# A nanobody against a minor tail protein

The surface this nanobody covers is made mostly of loops, with a short helix along one side. It mixes aromatic and aliphatic side chains with a good many acidic ones, and it belongs to a minor tail protein, possibly a single domain of it.

Target sequence: MSTAMAPATVGSILTTVEDLDALPVGTIVLGDPEGTHSYEDNRQLALQKRSDGDSPAYWFPSWDTDIFNAIASDEAVERFHLGPFQVLWLPPAG

Starting nanobody: QVQLVESGGGLVQAGGSLRLSCAASGSISSLTVMGWYRQAPGKQRDFLAVISDYGRTAYADSVKGRFTISRDNAKNTAYLQMNSLKVEDTAVYYCAARESIYDRHNYWGQGTQVTVSS

Folding the sequences together gives this model.
């Protein structure tokens, strides 16, 4: 337990599917926070982790809540190469 | 630009099965997601299912367990297998697709009628 990665905080830079999956529902991250990616394939996106009950949680662009547009953590990291991800906001503890 | 053409609709008895296809054509490098919606007369268009090019699927609760979405990325074609059909599944079924996660507009097909009789 104490050998696990430290919990993410606001400002944390995350790079892996596991890191994204560990974040609480409600978290907002910014992809490519320094704007270093090729403009041809990627653009900075603010993404919020959302869930509709017992379904898996997904990342949504900040302007859209349609499940059609949802992005899974592995898609964000591995398919679209949106990282690294900076935590902008964490939901309050329950 | 991308054109979507649905096929496979028709009349089927309740309890039956039907398979819809949606073929995409035109100037296509990749479709990040494809999916299905339906619209019954006098109702708003309802989401049914989505599949990403990375294999992620999601379903509306009303069709979970009865409908299965799949896709053939090489053919830019999505399929909706509909089992255990009910009269309330009667609607026009629309295919939707998106090329880029940065786009805010879906491409839409013209729709195919599915009618389930008792």
């Amino acid at each position: 337990m104490s050998t696990a990665m430290a919990p993410a905080t606001v400002g944390s830079i995350l790079t892996t599917v596991e890191d994204l999956d560990a974040l609480p529902v409600g978290t907002i991250v910014l992809g490519d926070p320094e704007g270093t990616h090729s403009y041809e394939d990627n653009r900075q996106l603010a993404l919020q982790k959302r869930s509709d009950g017992d379904s898996p949680a997904y990342w949504f662009p900040s302007w859209d809540t349609d499940i059609f547009n949802a992005i899974a953590s592995d898609e964000a990291v591995e398919r679209f190469h949106l990282g690294p991800f900076q935590v902008l906001w964490l939901p309050p503890a329950g | 630009q991308v054109q979507l053409v649905e096929s496979g609709g028709g009349l089927v008895q309740a309890g039956g099965s039907l398979r819809l296809s949606c073929a995409a054509s035109g100037s296509i490098s990749s479709l990040t997601v494809m999916g299905w919606y339906r619209q019954a007369p006098g109702k708003q268009r309802d989401f049914l299912a989505v599949i990403s090019d990375y294999g992620r699927t999601a379903y509306a609760d009303s069709v979970k367990g009865r409908f299965t979405i799949s896709r053939d990325n090489a053919k830019n074609t999505a399929y909706l297998q509909m089992n255990s059909l009910k009269v309330e599944d009667t609607a026009v079924y629309y295919c939707a697709a998106r090329e880029s996660i940065y786009d805010r507009h879906n491409y839409w097909g013209q729709g195919t009628q599915v009618t389930v009789s008792s």

All structures and outcomes here come from a model, and none from an experiment. Residues are numbered sequentially along each chain, without an antibody numbering scheme.

At the start, binder V33, Y37, V50, A96 and N106 surround target F68. The binder's CDR2 loop faces the helix carrying target D74, E75, E78 and R79, while CDR3 reaches toward target N42, L45 and W63. Every change is made in the binder, and each design is compared with the parent sequence, the best one so far.

## The CDR loops and their partners

What happens when two tyrosines are replaced, through Y54H and Y102Q?

Prediction: Affinity falls in the model, and the parent sequence stays. Binder Y54 lies along the target helix and hydrogen-bonds to E78, while binder Y102 rests on target N42, R43 and L45. The new design cannot be placed reliably. Losing both broad rings may be costly, but their effects cannot be separated.

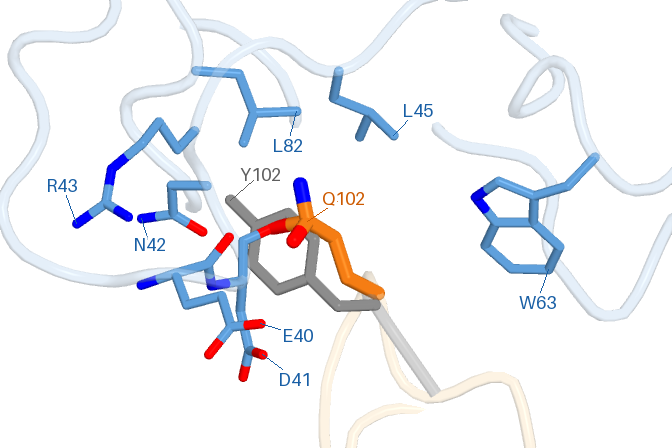
Y102Q near target N42, R43 and L45, with the old side chain in gray, the new one in orange and target residues in blue. Only one of the repeated predictions is pictured each time, with dashes for its possible hydrogen bonds; some don't hold up in repeat predictions, and the text doesn't count them.

How does V33R, in CDR1, fare?

Prediction: The calculation favors it, and it becomes the parent sequence. Valine only rests against target F68. Arginine keeps that contact, hydrogen-bonds to the backbone of target F68 and A70, and forms a salt bridge with target E75. Its long stem and charged tip seem well suited to a spot where a ring lies near an acid.

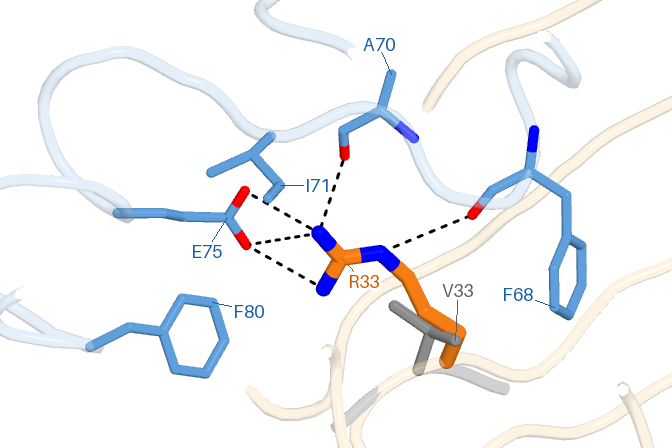
V33R beside target F68, A70 and E75.

What about R33Y, M34W, R98G and Y102V together?

Prediction: Predicted affinity falls sharply, so none is kept. The design gives up binder R33, with its bond to target E75, and binder R98, which pairs with target D64 and hydrogen-bonds to N69. It also enlarges binder M34, which only grazes target F68, and shrinks Y102. No dependable complex emerges, so the loss of the arginines is only a plausible cause.

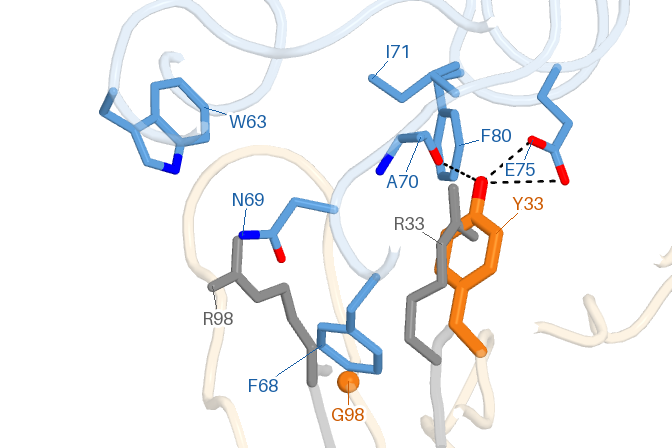
R33Y and R98G among target F68, N69, A70 and E75.

Suppose the changes are R33N, Y54D, I101V and Y102T?

Prediction: This set is disfavored by the calculation and dropped. Binder N33 still touches target F68 and bonds to its backbone, but no longer reaches A70 or E75. Binder D54 loses the tyrosine's hold on the helix, and the bridge from binder R98 to target D64 disappears. Binder V101 keeps the isoleucine's partners, and T102 gains hydrogen bonds to target D41. Removing positive charge and adding negative charge near an acidic helix may explain the net loss.

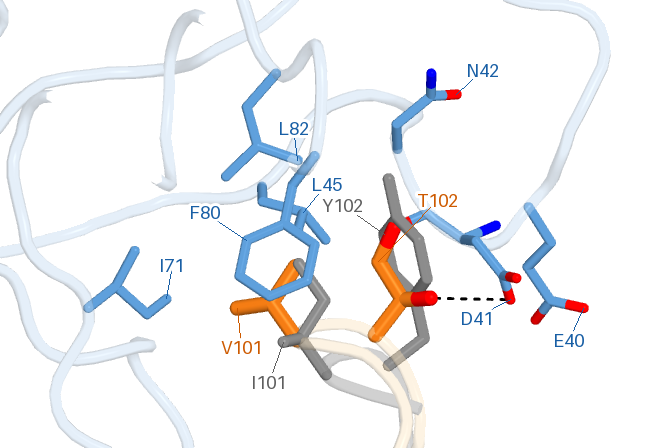
Y102T and I101V near target D41, L45, I71 and F80.

## The end of CDR3

What does an aromatic ring do in N106F?

Prediction: Predicted affinity falls, and the asparagine stays. Binder N106 lies against target F68, and phenylalanine touches both F68 and N69. The added contact brings no benefit, and the contacts alone do not show why.

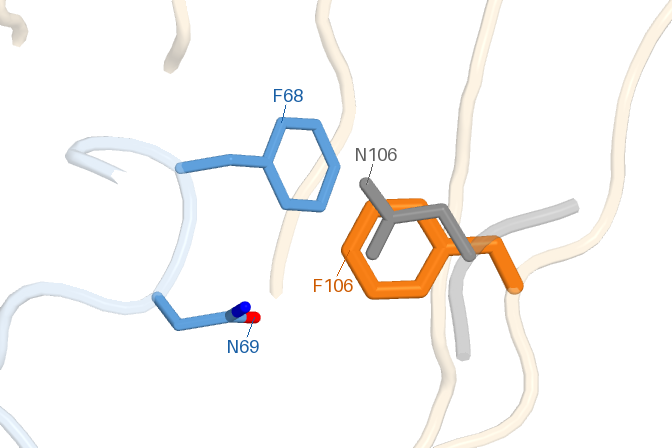
N106F next to target F68 and N69.

And R104S, two residues away?

Prediction: The calculation finds little difference, so the parent sequence is retained. Binder R104 leans on target W63, whereas serine has no lasting partner. Elsewhere, binder S30 and S52 gain hydrogen bonds to the target helix and Y54 loses one. The contact with W63 appears dispensable, or else is offset by these shifts.

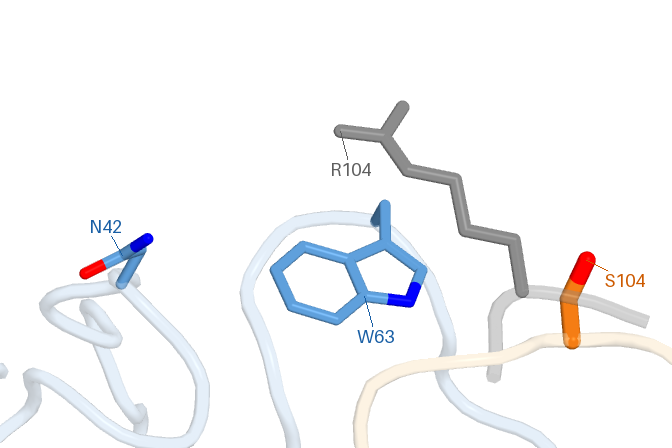
R104S with target W63 and N42.

## Around target I67 and F68

What follows from A58I, in CDR2?

Prediction: Predicted affinity rises, and I58 joins the parent sequence. Alanine scarcely reaches target Y58 and I67, while isoleucine sits against both. The larger nonpolar side chain probably fills space beside this hydrophobic pair.

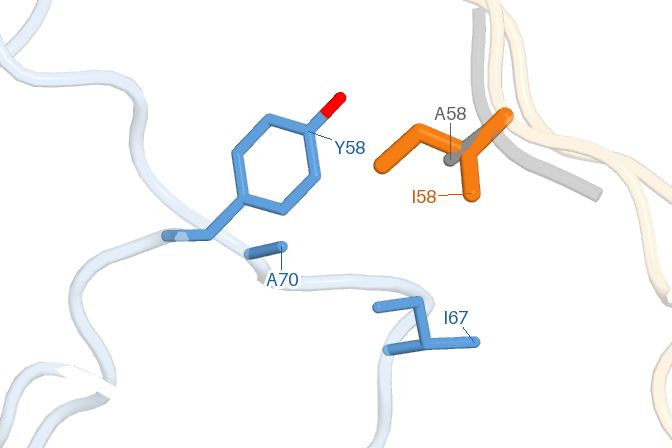
A58I facing target Y58 and I67.

How is R98Y received?

Prediction: It is strongly disfavored by the calculation, and R98 stays. Tyrosine still touches target F68 but loses the salt bridge to D64 and the contact with N69. Binder I101 also leaves target I71, and binder N106 leaves F68. This single change suggests that the arginine both supplies a useful charge and helps position CDR3.

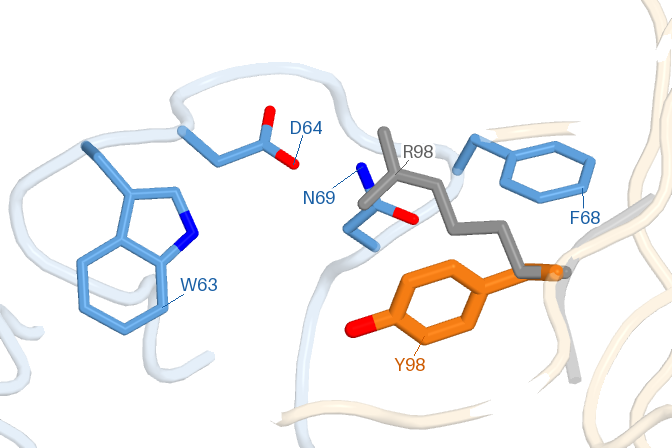
R98Y near target D64, F68 and N69.

What if neighboring residues change, as in M34Y and G35P?

Prediction: Modelled affinity drops steeply, and both are discarded. Binder M34 and G35 hardly meet target F68, and the model finds no convincing arrangement for the new design. Position 34 usually points into a nanobody's core and proline restricts the backbone, so the trouble may lie in the binder's own fold.

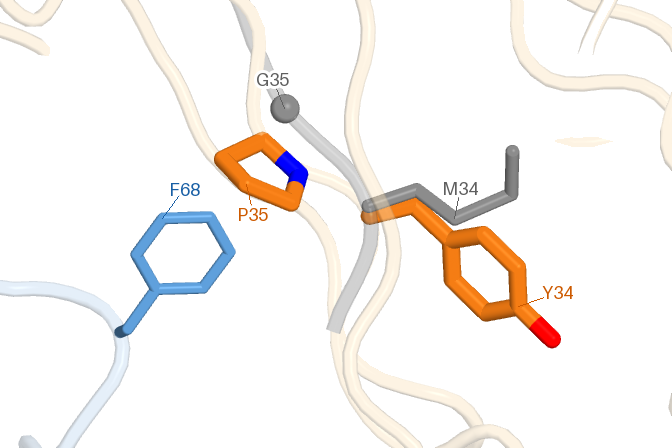
G35P and M34Y near target F68.

Where does N106I lead?

Prediction: The calculation disfavors it, leaving the parent sequence in place. Isoleucine touches target F68 as asparagine does, but binder I101 loses target I71. Both nonpolar replacements at 106 do worse, which hints that a small polar residue suits this site, close to target D64, D66 and N69.

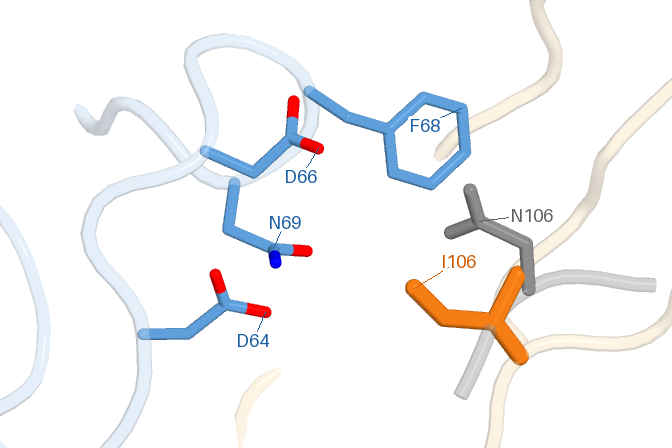
N106I among target D64, D66, F68 and N69.

What comes of pairing D53N with I58F?

Prediction: Predicted affinity declines, and the pair is set aside. Neutral N53 loses the binder's salt bridge to target R79. Binder F58 keeps target Y58 and I67 and also reaches S55. The missing charge pair is the more visible cost, though the larger ring could contribute.

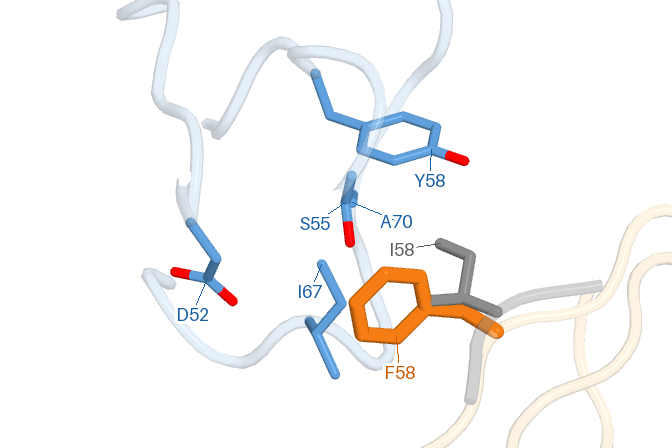
I58F beside target S55, Y58 and I67.

How about D53W with R98H?

Prediction: A large fall in predicted affinity leaves the parent sequence unchanged. Binder D53 pairs with target R79, and binder R98 with target D64. Neither tryptophan nor a mostly neutral histidine is likely to replace those bridges, although the modelled complex is too uncertain to show their contacts.

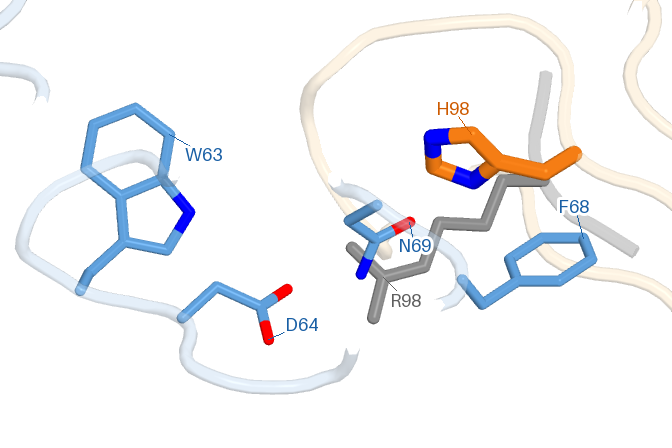
R98H with target D64, F68 and N69.

What do the two valines of I58V and A96V bring?

Prediction: The design is disfavored by the calculation and not carried forward. Binder V58 keeps target I67 but loses target Y58. Binder V96 touches target F68 just as alanine does, and binder I101 slips off target I71. Shorter reach at 58 would fit the earlier alanine result, but crowding at 96 is also possible.

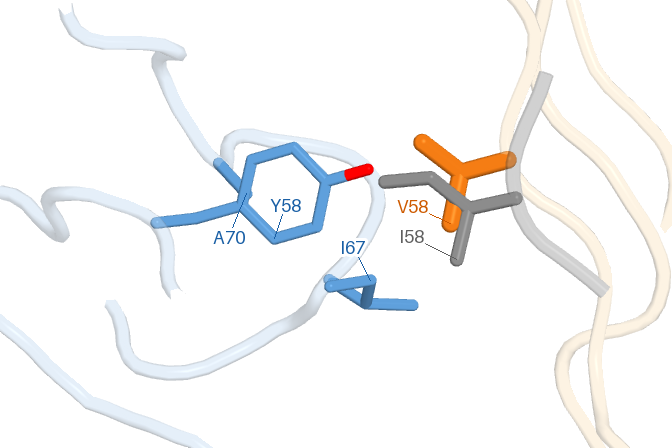
I58V near target Y58 and I67.

## The target helix and the D41 loop

What is the effect of combining Y54R, S100F, I101V and Y102T?

Prediction: Computed affinity rises, and all four enter the parent sequence. Binder R54 trades the tyrosine's hydrogen bond to target E75 for salt bridges with D74 and E78, while staying against R79. Binder F100 meets target D41, where serine had no steady partner. Binder V101 keeps target I71 and F80 but loses L82 and a backbone bond to N69. Binder T102 gives up target R43 and touches D41, L45 and W63.

V101 and T102 also appear in the disfavored design with N33 and D54, so context matters. A positive residue at 54 makes chemical sense beside the helix acids, but no one change can claim the gain.

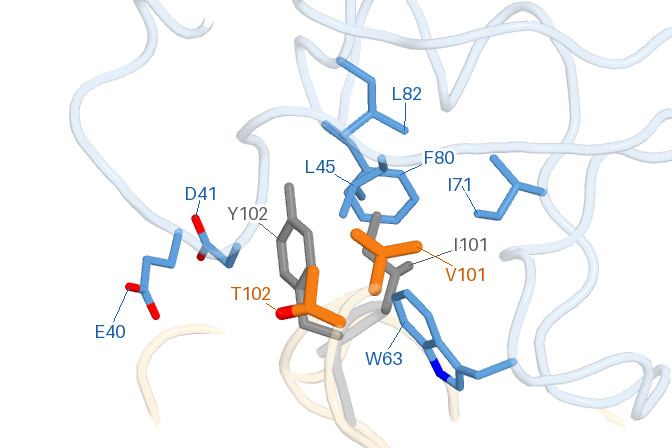
I101V and Y102T among target D41, L45, W63, I71 and F80.

What results from R33P, V50L, D53E and T102V?

Prediction: Predicted affinity goes down, and none is adopted. Binder P33 touches target F68 but lacks the arginine's hydrogen bonds and its bridge to E75. Binder L50 keeps target F68, E53 keeps the bridge to target R79, and V102 loses target W63. Losing R33 is a likely cause, given its benefit when introduced alone.

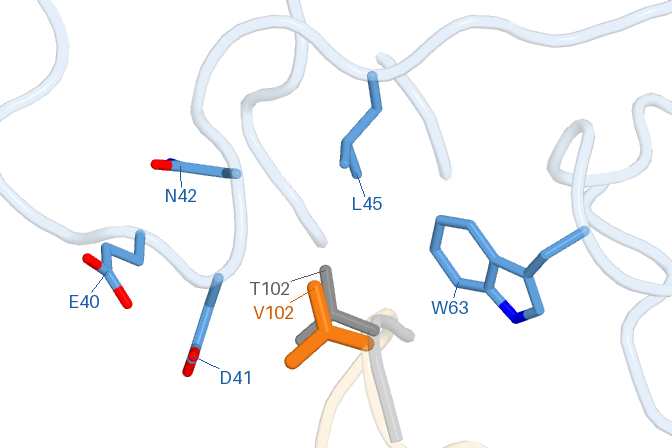
T102V near target D41, L45 and W63.

How do T32I and S52T fare together?

Prediction: The calculation favors this pair, which passes into the parent sequence. Binder I32 rests on target F80 as threonine did, and T52, like serine, only brushes target E75. Farther off, binder V101 gains contact with target D41, and the backbone of binder D103 hydrogen-bonds to target W63. Isoleucine may be a better nonpolar partner for F80, but the local contacts do not settle which change helps.

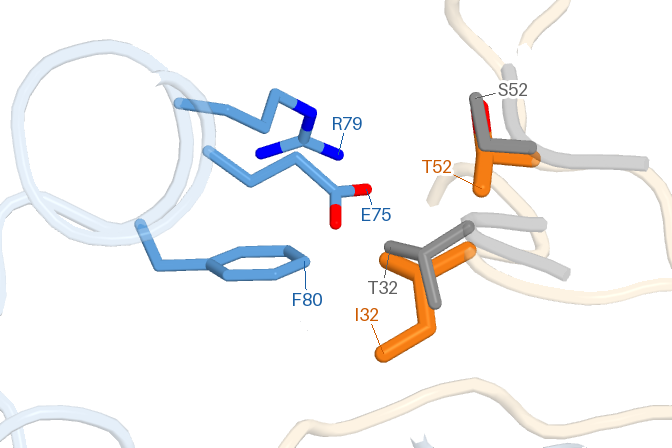
T32I and S52T beside target E75, R79 and F80.

What happens with a larger side chain there, I32W?

Prediction: Predicted affinity falls a long way, and I32 stays. Tryptophan keeps target F80, reaches I71 and hydrogen-bonds to E75. Binder V101 gains target I71, yet both it and F100 lose target D41. The bulky ring seems to win local contacts by displacing CDR3.

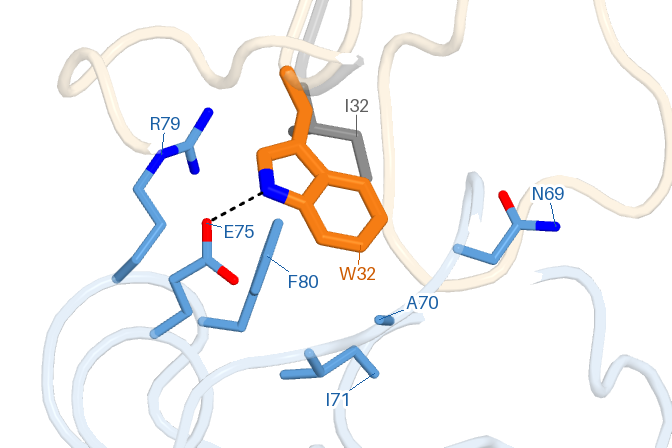
I32W among target I71, E75 and F80.

## The interface as a whole

The best design carries T32I, V33R, S52T, Y54R, A58I, S100F, I101V and Y102T. Its predicted affinity is far above that of the start, and the model is confident of its interface.

Final nanobody: QVQLVESGGGLVQAGGSLRLSCAASGSISSLIRMGWYRQAPGKQRDFLAVITDRGRTIYADSVKGRFTISRDNAKNTAYLQMNSLKVEDTAVYYCAAREFVTDRHNYWGQGTQVTVSS

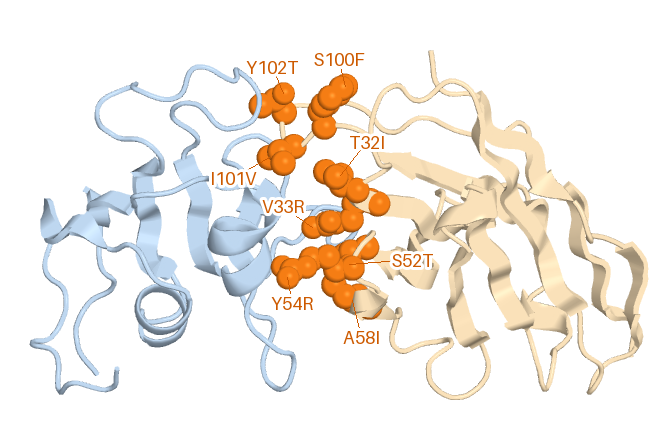
The final complex, with the target in pale blue, the binder in pale orange and side chains that differ from the start as orange spheres.

The predictions favor a binder that encloses target F68, here with R33, Y37, F47, V50, A96, R98 and N106, and matches the charges around it. The clearest preferences are arginine at binder 33, for target E75 and the nearby backbone, and arginine at 98, for target D64. With less direct support, they favor a positive residue at binder 54 for target D74 and E78, and an acid at 53 for target R79.

Medium-sized nonpolar side chains suit the edges: isoleucine at binder 58 against target Y58 and I67, and probably at 32 against target F80. Binder F100, V101 and T102 together hold target D41, while R104 appears replaceable.

The predictions argue against removing the salt bridges, placing tryptophan at 32 or putting large nonpolar residues at 106, and they suggest leaving M34 and G35 alone. On this surface, a bigger side chain that touches more of the target can still lower predicted affinity.